The target is the Mut7-C RNAse domain-containing protein from Pseudomonadota.

Target sequence: MSTLPASEADARRLLCDEMLVGLARWLRAAGHDATTPVRGEPDQRLIARAAVQDRLFVTRDRPILKHRAAAGLVVVLESDDLDRQAAELRERLRLDWLAAPFSRCLVCNVPVDEAGPEDVGRIPEQARALPGPFRVCPECDRVYWPGSHERRMRARLETWATS

Starting minibinder: QRSSASRLAIIRTIMHDLIDYLEMFADDNDDDLADLLDEMKGFYREFKDAEDVDDFDFDDFREALRRQADNPEIREYLAMFDSVLESR

This is the structural model for those sequences.
């Protein structure tokens, strides 16, 4: 039983298998620290990296459980369907799909900063009229604004948070 | 009037955001968005090293978006591109 309010305890650290890059992007959208492997990284190294980085390793590859180092570190998802995967994570890990929405770069996985004037100058004029917040990835310079696309993403996270 | 460098930066921003949107919603059950994602990645590969907006031909890019304009988010992206491409 958690003694913390959901909003304070909720961000997780995960390593997602290379077949789960789509899920990793949604985890980042929810505010979780979700890395993906270097291409071709062998299973033993992935498990070791997850352990060193204090991450849960999320995969669909059940044979990975045969590695002794996997004990307590690995979550094997049963479904290949994104909505069911989201439900599995919520049910099994109490993962909060609204932990800190849109606080991380979807691509780089780093926390986003408040956009400065130079960043806002790169935003389409129609989007600049929005009330904000405007955010920027300090690693790749992607700019994020709260348009209809973000509202659609938020609606999906909300569905997953209550399923 | 916008400079070529400013227009270039805005178009890159729109392309990145569009591709990110498509990555989030293109799945096995939406072949049209998956095809659009592949097309947009191809256009971005050609565009990312462009030095001048006016040297790049956006006709096929805009046509691809137009085919999906029943989607209100895609329609919004198309309008953003048109606004930047028509400004000088």
């Amino acid at each position: 039983m958690s003694t913390l309010p959901a909003s304070e305890a909720d961000a997780r650290r995960l390593l997602c298998d290379e077949m789960l890059v789509g899920l990793a992007r949604w985890l980042r959208a929810a505010g979780h620290d979700a890395t993906t492997p270097v291409r071709g990284e062998p299973d033993q190294r992935l498990i070791a990296r997850a352990a060193v980085q204090d991450r849960l390793f999320v995969t669909r590859d059940r044979p990975i459980l045969k590695h002794r180092a996997a004990a307590g570190l690995v979550v094997v998802l049963e479904s290949d369907d994104l909505d069911r995967q989201a439900a599995e994570l919520r049910e099994r890990l109490r993962l909060d799909w609204l932990a800190a929405p849109f606080s991380r770069c979807l691509v780089c996985n780093v926390p986003v900063d408040e956009a400065g004037p130079e960043d806002v100058g790169r935003i389409p004029e129609q989007a600049r009229a929005l009330p904000g917040p405007f955010r920027v990835c300090p690693e790749c310079d992607r700019v994020y604004w709260p348009g209809s696309h973000e509202r659609r993403m938020r609606a999906r996270l909300e569905t997953w948070a209550t399923s | 009037q916008r400079s070529s460098a400013s227009r270039l930066a805005i178009i890159r921003t729109i392309m990145h955001d569009l591709i990110d949107y498509l990555e989030m919603f293109a799945d096995d059950n939406d072949d049209d968005l998956a095809d659009l994602l592949d097309e947009m990645k191809g256009f971005y590969r050609e565009f990312k090293d462009a030095e001048d907006v006016d040297d790049f031909d956006f006709d096929d890019f805009r046509e691809a978006l137009r085919r999906q304009a029943d989607n209100p988010e895609i329609r919004e992206y198309l309008a953003m591109f048109d606004s930047v491409l028509e400004s000088r």

Every structure here, and every verdict on whether a change helps, harms or preserves binding, is computed rather than measured.

## Variant 1

We begin with E23→D + N71→W + E76→Y. In the starting design, our first parent, E23 rests against target R25, N71 grazes target R152, and E76 hydrogen-bonds to target S148.

The modelled interface deteriorates sharply. The binder sits differently, with D23 salt-bridged to target R152, W71 against target R142, and Y76 lacking a steady partner. We cannot single out a culprit.

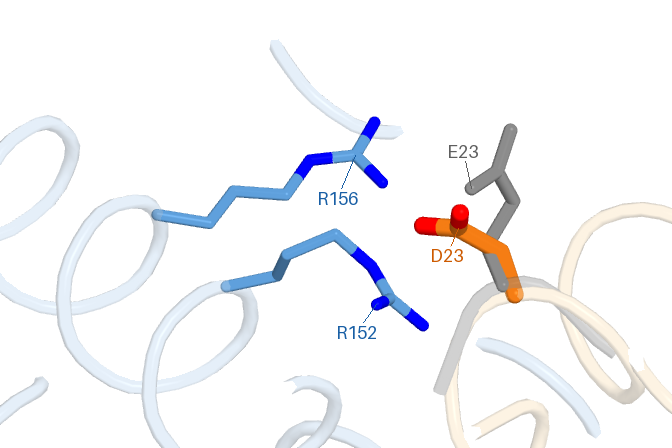
E23→D near target R152 and R156, with the parent laid onto the new pose (old side chain gray, new orange, target residues blue). In every panel, a dashed line is a polar contact in that particular model; the description keeps to bonds found in a majority of the models.

## Variant 2

Next is Y21→L, in helix 1. The tyrosine lies against target H149 and hydrogen-bonds to target R152.

This is a far poorer predicted binder. The pose shifts, and the leucine meets target R25 instead. A flat aromatic ring may be needed to seat this helix.

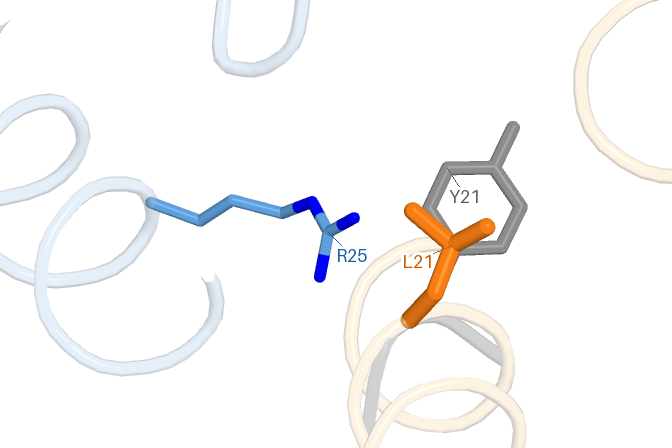
Y21→L beside target R25, with the parent laid onto the new pose.

## Variant 3

Now take A9→F + M24→V + F25→Y. A9 touches target R122, M24 nestles among target R25, W26, L106 and M153, and F25 meets target W26, R152 and M153.

The combination is predicted to weaken binding greatly. No reliable pose emerges, so contacts cannot tell us why.

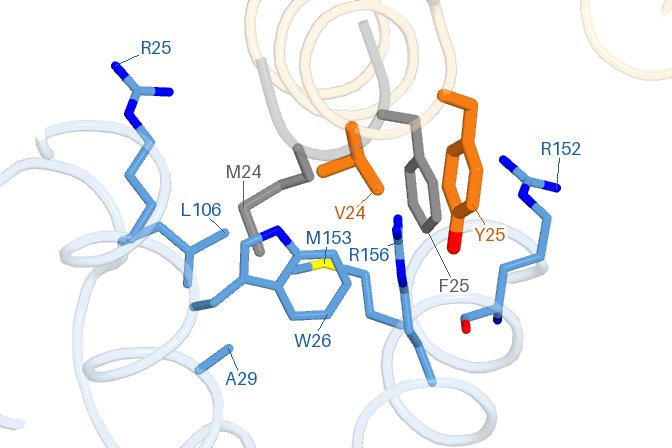
M24→V + F25→Y among target R25, W26, L106, R152 and M153.

## Variant 4

Consider Y21→W + E73→T + M80→Q. Y21 and E73 both contact target H149 and R152, with E73 forming a salt bridge to the arginine. M80, in helix 4, lies on target P124 and W145.

The variant is far inferior by the score. Its placement is uncertain, and we cannot separate the three effects.

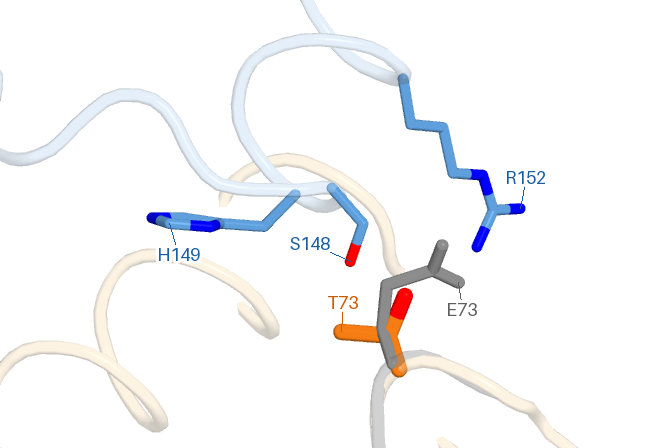
E73→T near target S148, H149 and R152, with the variant laid onto the parent's pose.

## Variant 5

E76→H replaces the helix 4 glutamate that hydrogen-bonds to target S148.

This is expected to be a much weaker binder. Histidine finds no lasting contact and the binder moves, suggesting that the carboxylate's hydrogen bond helps fix its position.

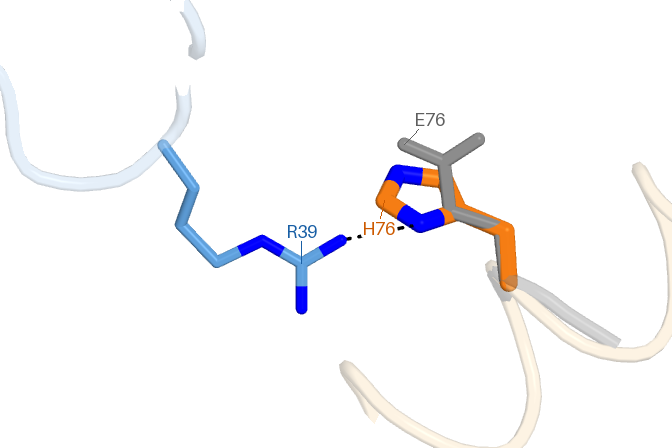
E76→H with target R39, the parent laid onto the new pose.

## Variant 6

Here we have F25→L + M80→W + S83→Y. F25 leans on target W26, R152 and M153, M80 covers target P124 and W145, and S83 just reaches target Q126.

The modelled interface deteriorates. In a different pose, L25 makes only glancing contacts, W80 meets target R39, and Y83 has no steady partner. Disturbing two hydrophobic patches together may be the trouble.

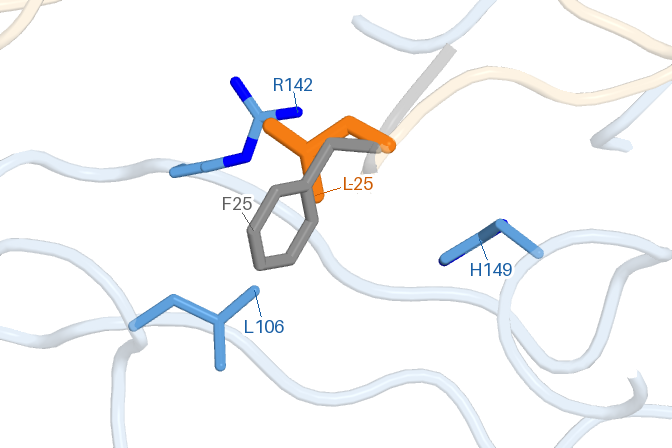
F25→L near target L106, R142 and H149, with the parent laid onto the new pose.

## Variant 7

D17→G removes a helix 1 side chain that presses against target W145 and H149 and hydrogen-bonds to the histidine.

This is a better predicted binder, and it becomes the parent. Glycine makes no steady contact, though binder F25 now reaches target R156. Why would losing a hydrogen bond help? Plausibly, stripping water from a carboxylate beside those rings costs more than the bond repays.

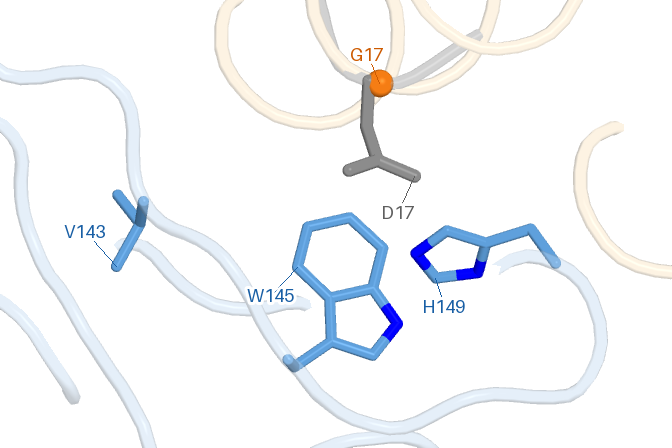
D17→G beside target V143, W145 and H149.

## Variant 8

F25→M exchanges the helix 1 ring that now touches target W26, R152, M153 and R156.

Predicted binding is about the same, so we keep the parent. Methionine retains target W26 and R152, while binder Y21 gains target M153 and loses its hydrogen bond. Another sizeable hydrophobic residue can apparently stand in here.

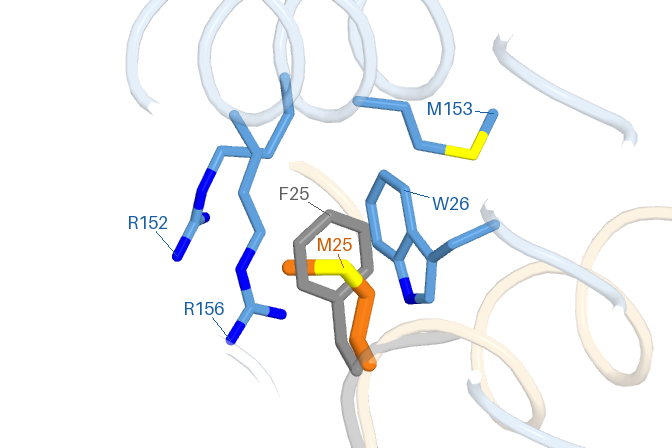
F25→M among target W26, R152, M153 and R156.

## Variant 9

With E76→M we return to the hydrogen-bond partner of target S148.

The change is predicted to weaken binding severely. Methionine only brushes the serine, and binder D20 and Y21 lose some packing. Binder E73 picks up a hydrogen bond to that serine, but it seems no substitute for the one from position 76.

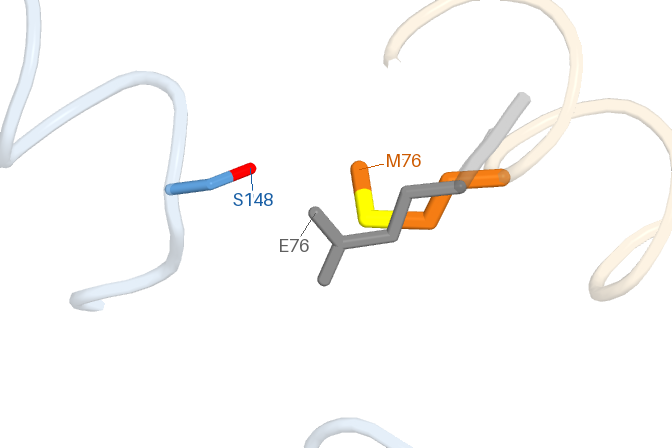
E76→M beside target S148.

## Variant 10

R2→P alters a loop residue near the binder's amino terminus that forms a salt bridge with target E125.

The variant is level by the score and is set aside. Proline holds no contact, so the bridge probably contributes little, as is common for charge pairs exposed to water.

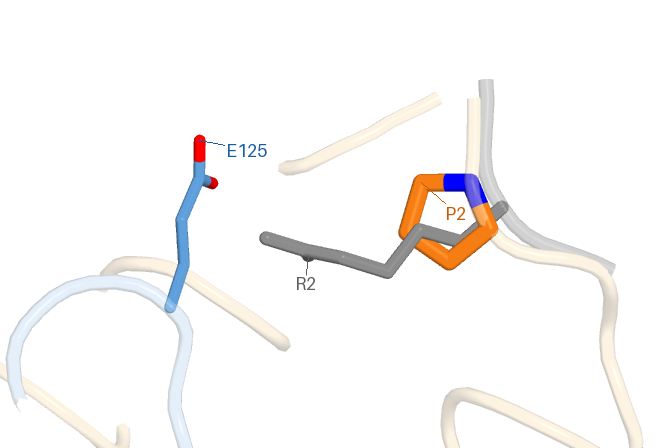
R2→P near target E125.

## Variant 11

S83→N lengthens a helix 4 side chain that skims target Q126.

The modelled interface is no better or worse, and the parent stays. N83 and binder M80 now lie against that glutamine, and the backbone of binder A79 hydrogen-bonds to it. Added contacts need not mean a better prediction.

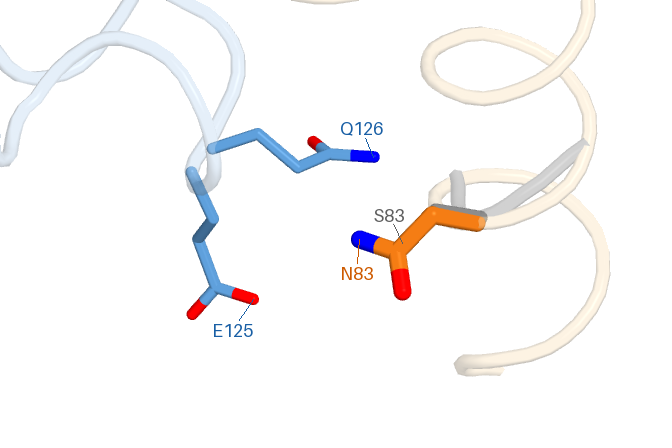
S83→N near target E125 and Q126.

## Variant 12

Now M24→F, in helix 1. The methionine fits among target R25, W26, L106 and M153, and its backbone hydrogen-bonds to the tryptophan.

This is expected to be a weaker binder. The ring keeps those neighbours and adds target A29, but the backbone bond disappears, as does binder D20's packing against target R142. A flexible chain probably fits this spot better than a rigid ring.

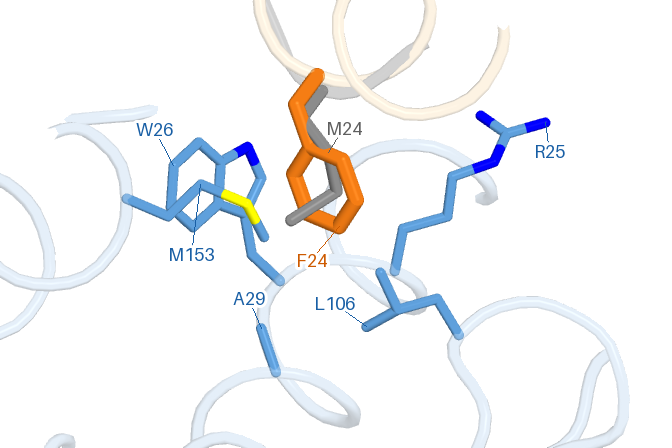
M24→F among target R25, W26, A29, L106 and M153.

## Variant 13

R2→N puts a neutral amide in place of the arginine paired with target E125.

Predicted binding is essentially unchanged, and we keep the arginine. Like proline, asparagine has no steady partner, which again suggests a dispensable salt bridge.

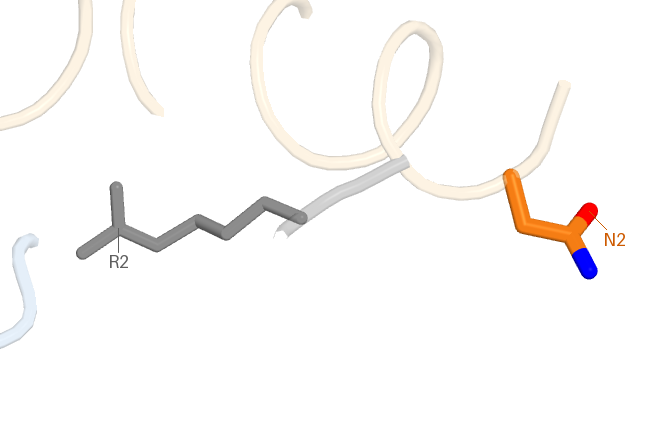
R2→N, with the parent laid onto the new pose.

## Variant 14

Next comes G17→N + Y21→F + Y77→L. G17 has no steady contact, Y21 touches target H149 and hydrogen-bonds to target R152, and Y77, in helix 4, also touches that histidine.

The modelled interface improves, and all three changes pass into the new parent. N17 lies against target W145 and H149, hydrogen-bonding to the histidine and to the backbone of target V143. F21 contacts target H149, R152 and M153, and L77 meets target W145. Binder D20 gives up its salt bridge with target R142 and touches target L106.

Unlike aspartate, asparagine is uncharged and can donate a hydrogen bond, which may suit this site, while phenylalanine preserves the ring at position 21. Still, the credit belongs to the set.

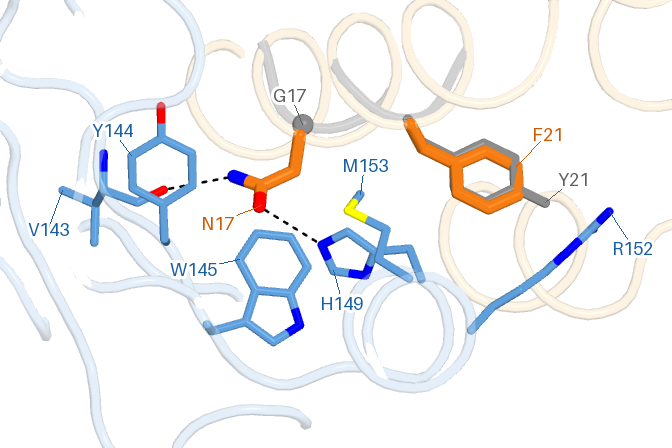
G17→N + Y21→F among target V143, W145, H149, R152 and M153.

## Variant 15

A9→G deletes a helix 1 methyl group resting on target R122.

This is a comparable predicted binder, and it is not carried forward. Glycine hardly reaches the arginine, so that small contact appears to matter little.

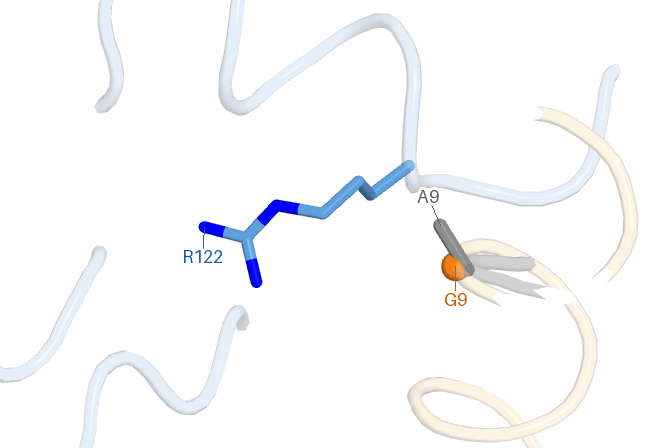
A9→G beside target R122.

## Variant 16

Take F25→M + D27→G + M80→Q. F25 sits against target W26, R152 and M153, loop residue D27 grazes target G22, and M80 contacts target P124, Q126, A127 and W145.

The variant is far inferior by the score. M25 and G27 make only faint contacts, Q80 keeps just target P124, and binder N17 loses its hydrogen bonds to the target. F25→M was tolerated in an earlier parent, which casts suspicion on the other changes without settling the matter.

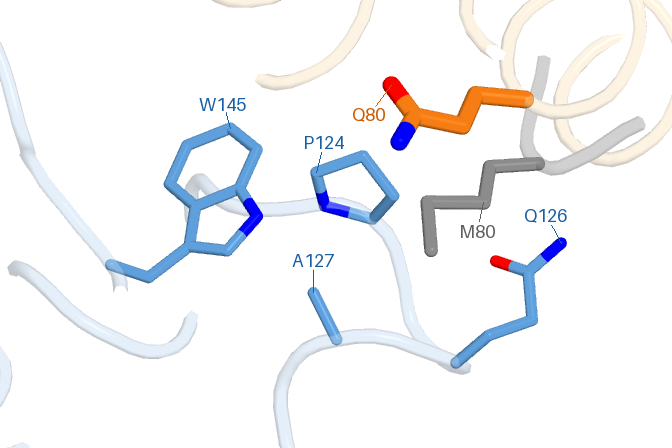
M80→Q among target P124, Q126, A127 and W145.

## Variant 17

M80→Q now comes alone, replacing the methionine that spans target P124, Q126, A127 and W145.

It is predicted to weaken binding greatly. Glutamine again holds only target P124, and binder N17 loses its bond to the backbone of target V143. The two side chains are similar in length, so the likely problem is a polar amide on a largely nonpolar patch.

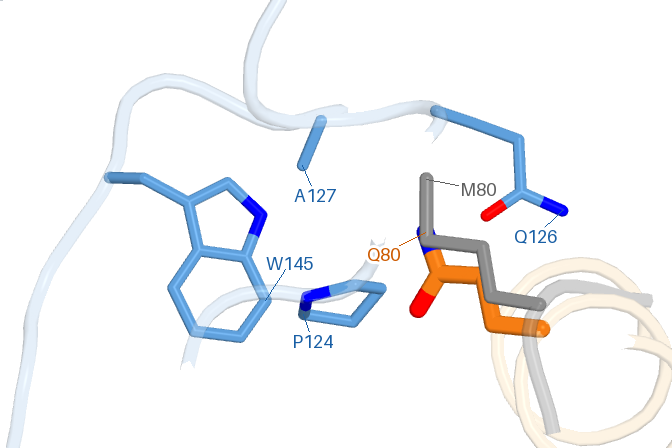
M80→Q with target P124, Q126, A127 and W145.

## Variant 18

D60→G lies in helix 3, where the aspartate has no steady contact with the target.

The modelled interface holds level, and the parent stays. Glycine makes no lasting contact either, as we might expect outside the binding face.

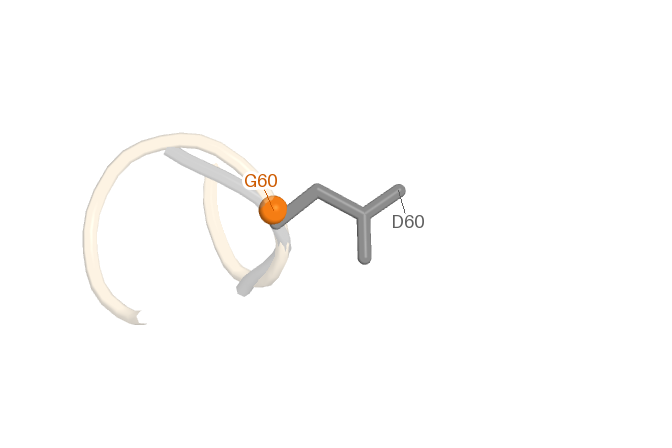
D60→G in the binder.

## What the predictions favor

The best design carries D17→N + Y21→F + Y77→L, reached by way of glycine at position 17. It is a far better predicted binder than the start, and its interface is modelled with confidence.

Final sequence: QRSSASRLAIIRTIMHNLIDFLEMFADDNDDDLADLLDEMKGFYREFKDAEDVDDFDFDDFREALRRQADNPEIRELLAMFDSVLESR

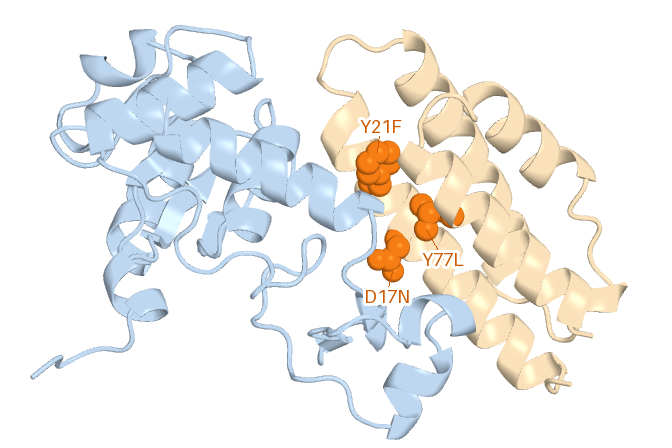
The final complex, with the target pale blue, the binder pale orange, and side chains that differ from the start as orange spheres.

Binder helices 1 and 4 carry the interface. I10, T13 and I14 cover the target stretch from R122 to P124, though they were never varied. Further along, the predictions favor an uncharged residue at 17, where asparagine can bond to target V143 and H149, and a phenylalanine or tyrosine ring at 21. Against target W26, they favor methionine at 24 and either phenylalanine or methionine at 25.

On helix 4, they favor glutamate at 76 for target S148 and methionine at 80 for target P124 and W145. E73 pairs with target R152 and L77 lies on target W145, but neither position was changed alone. Binder positions 2, 9, 60 and 83 tolerate the changes tried.

The predictions argue against aspartate at 17, leucine at 21, phenylalanine at 24, a polar amide at 80, and giving up the hydrogen bond from 76.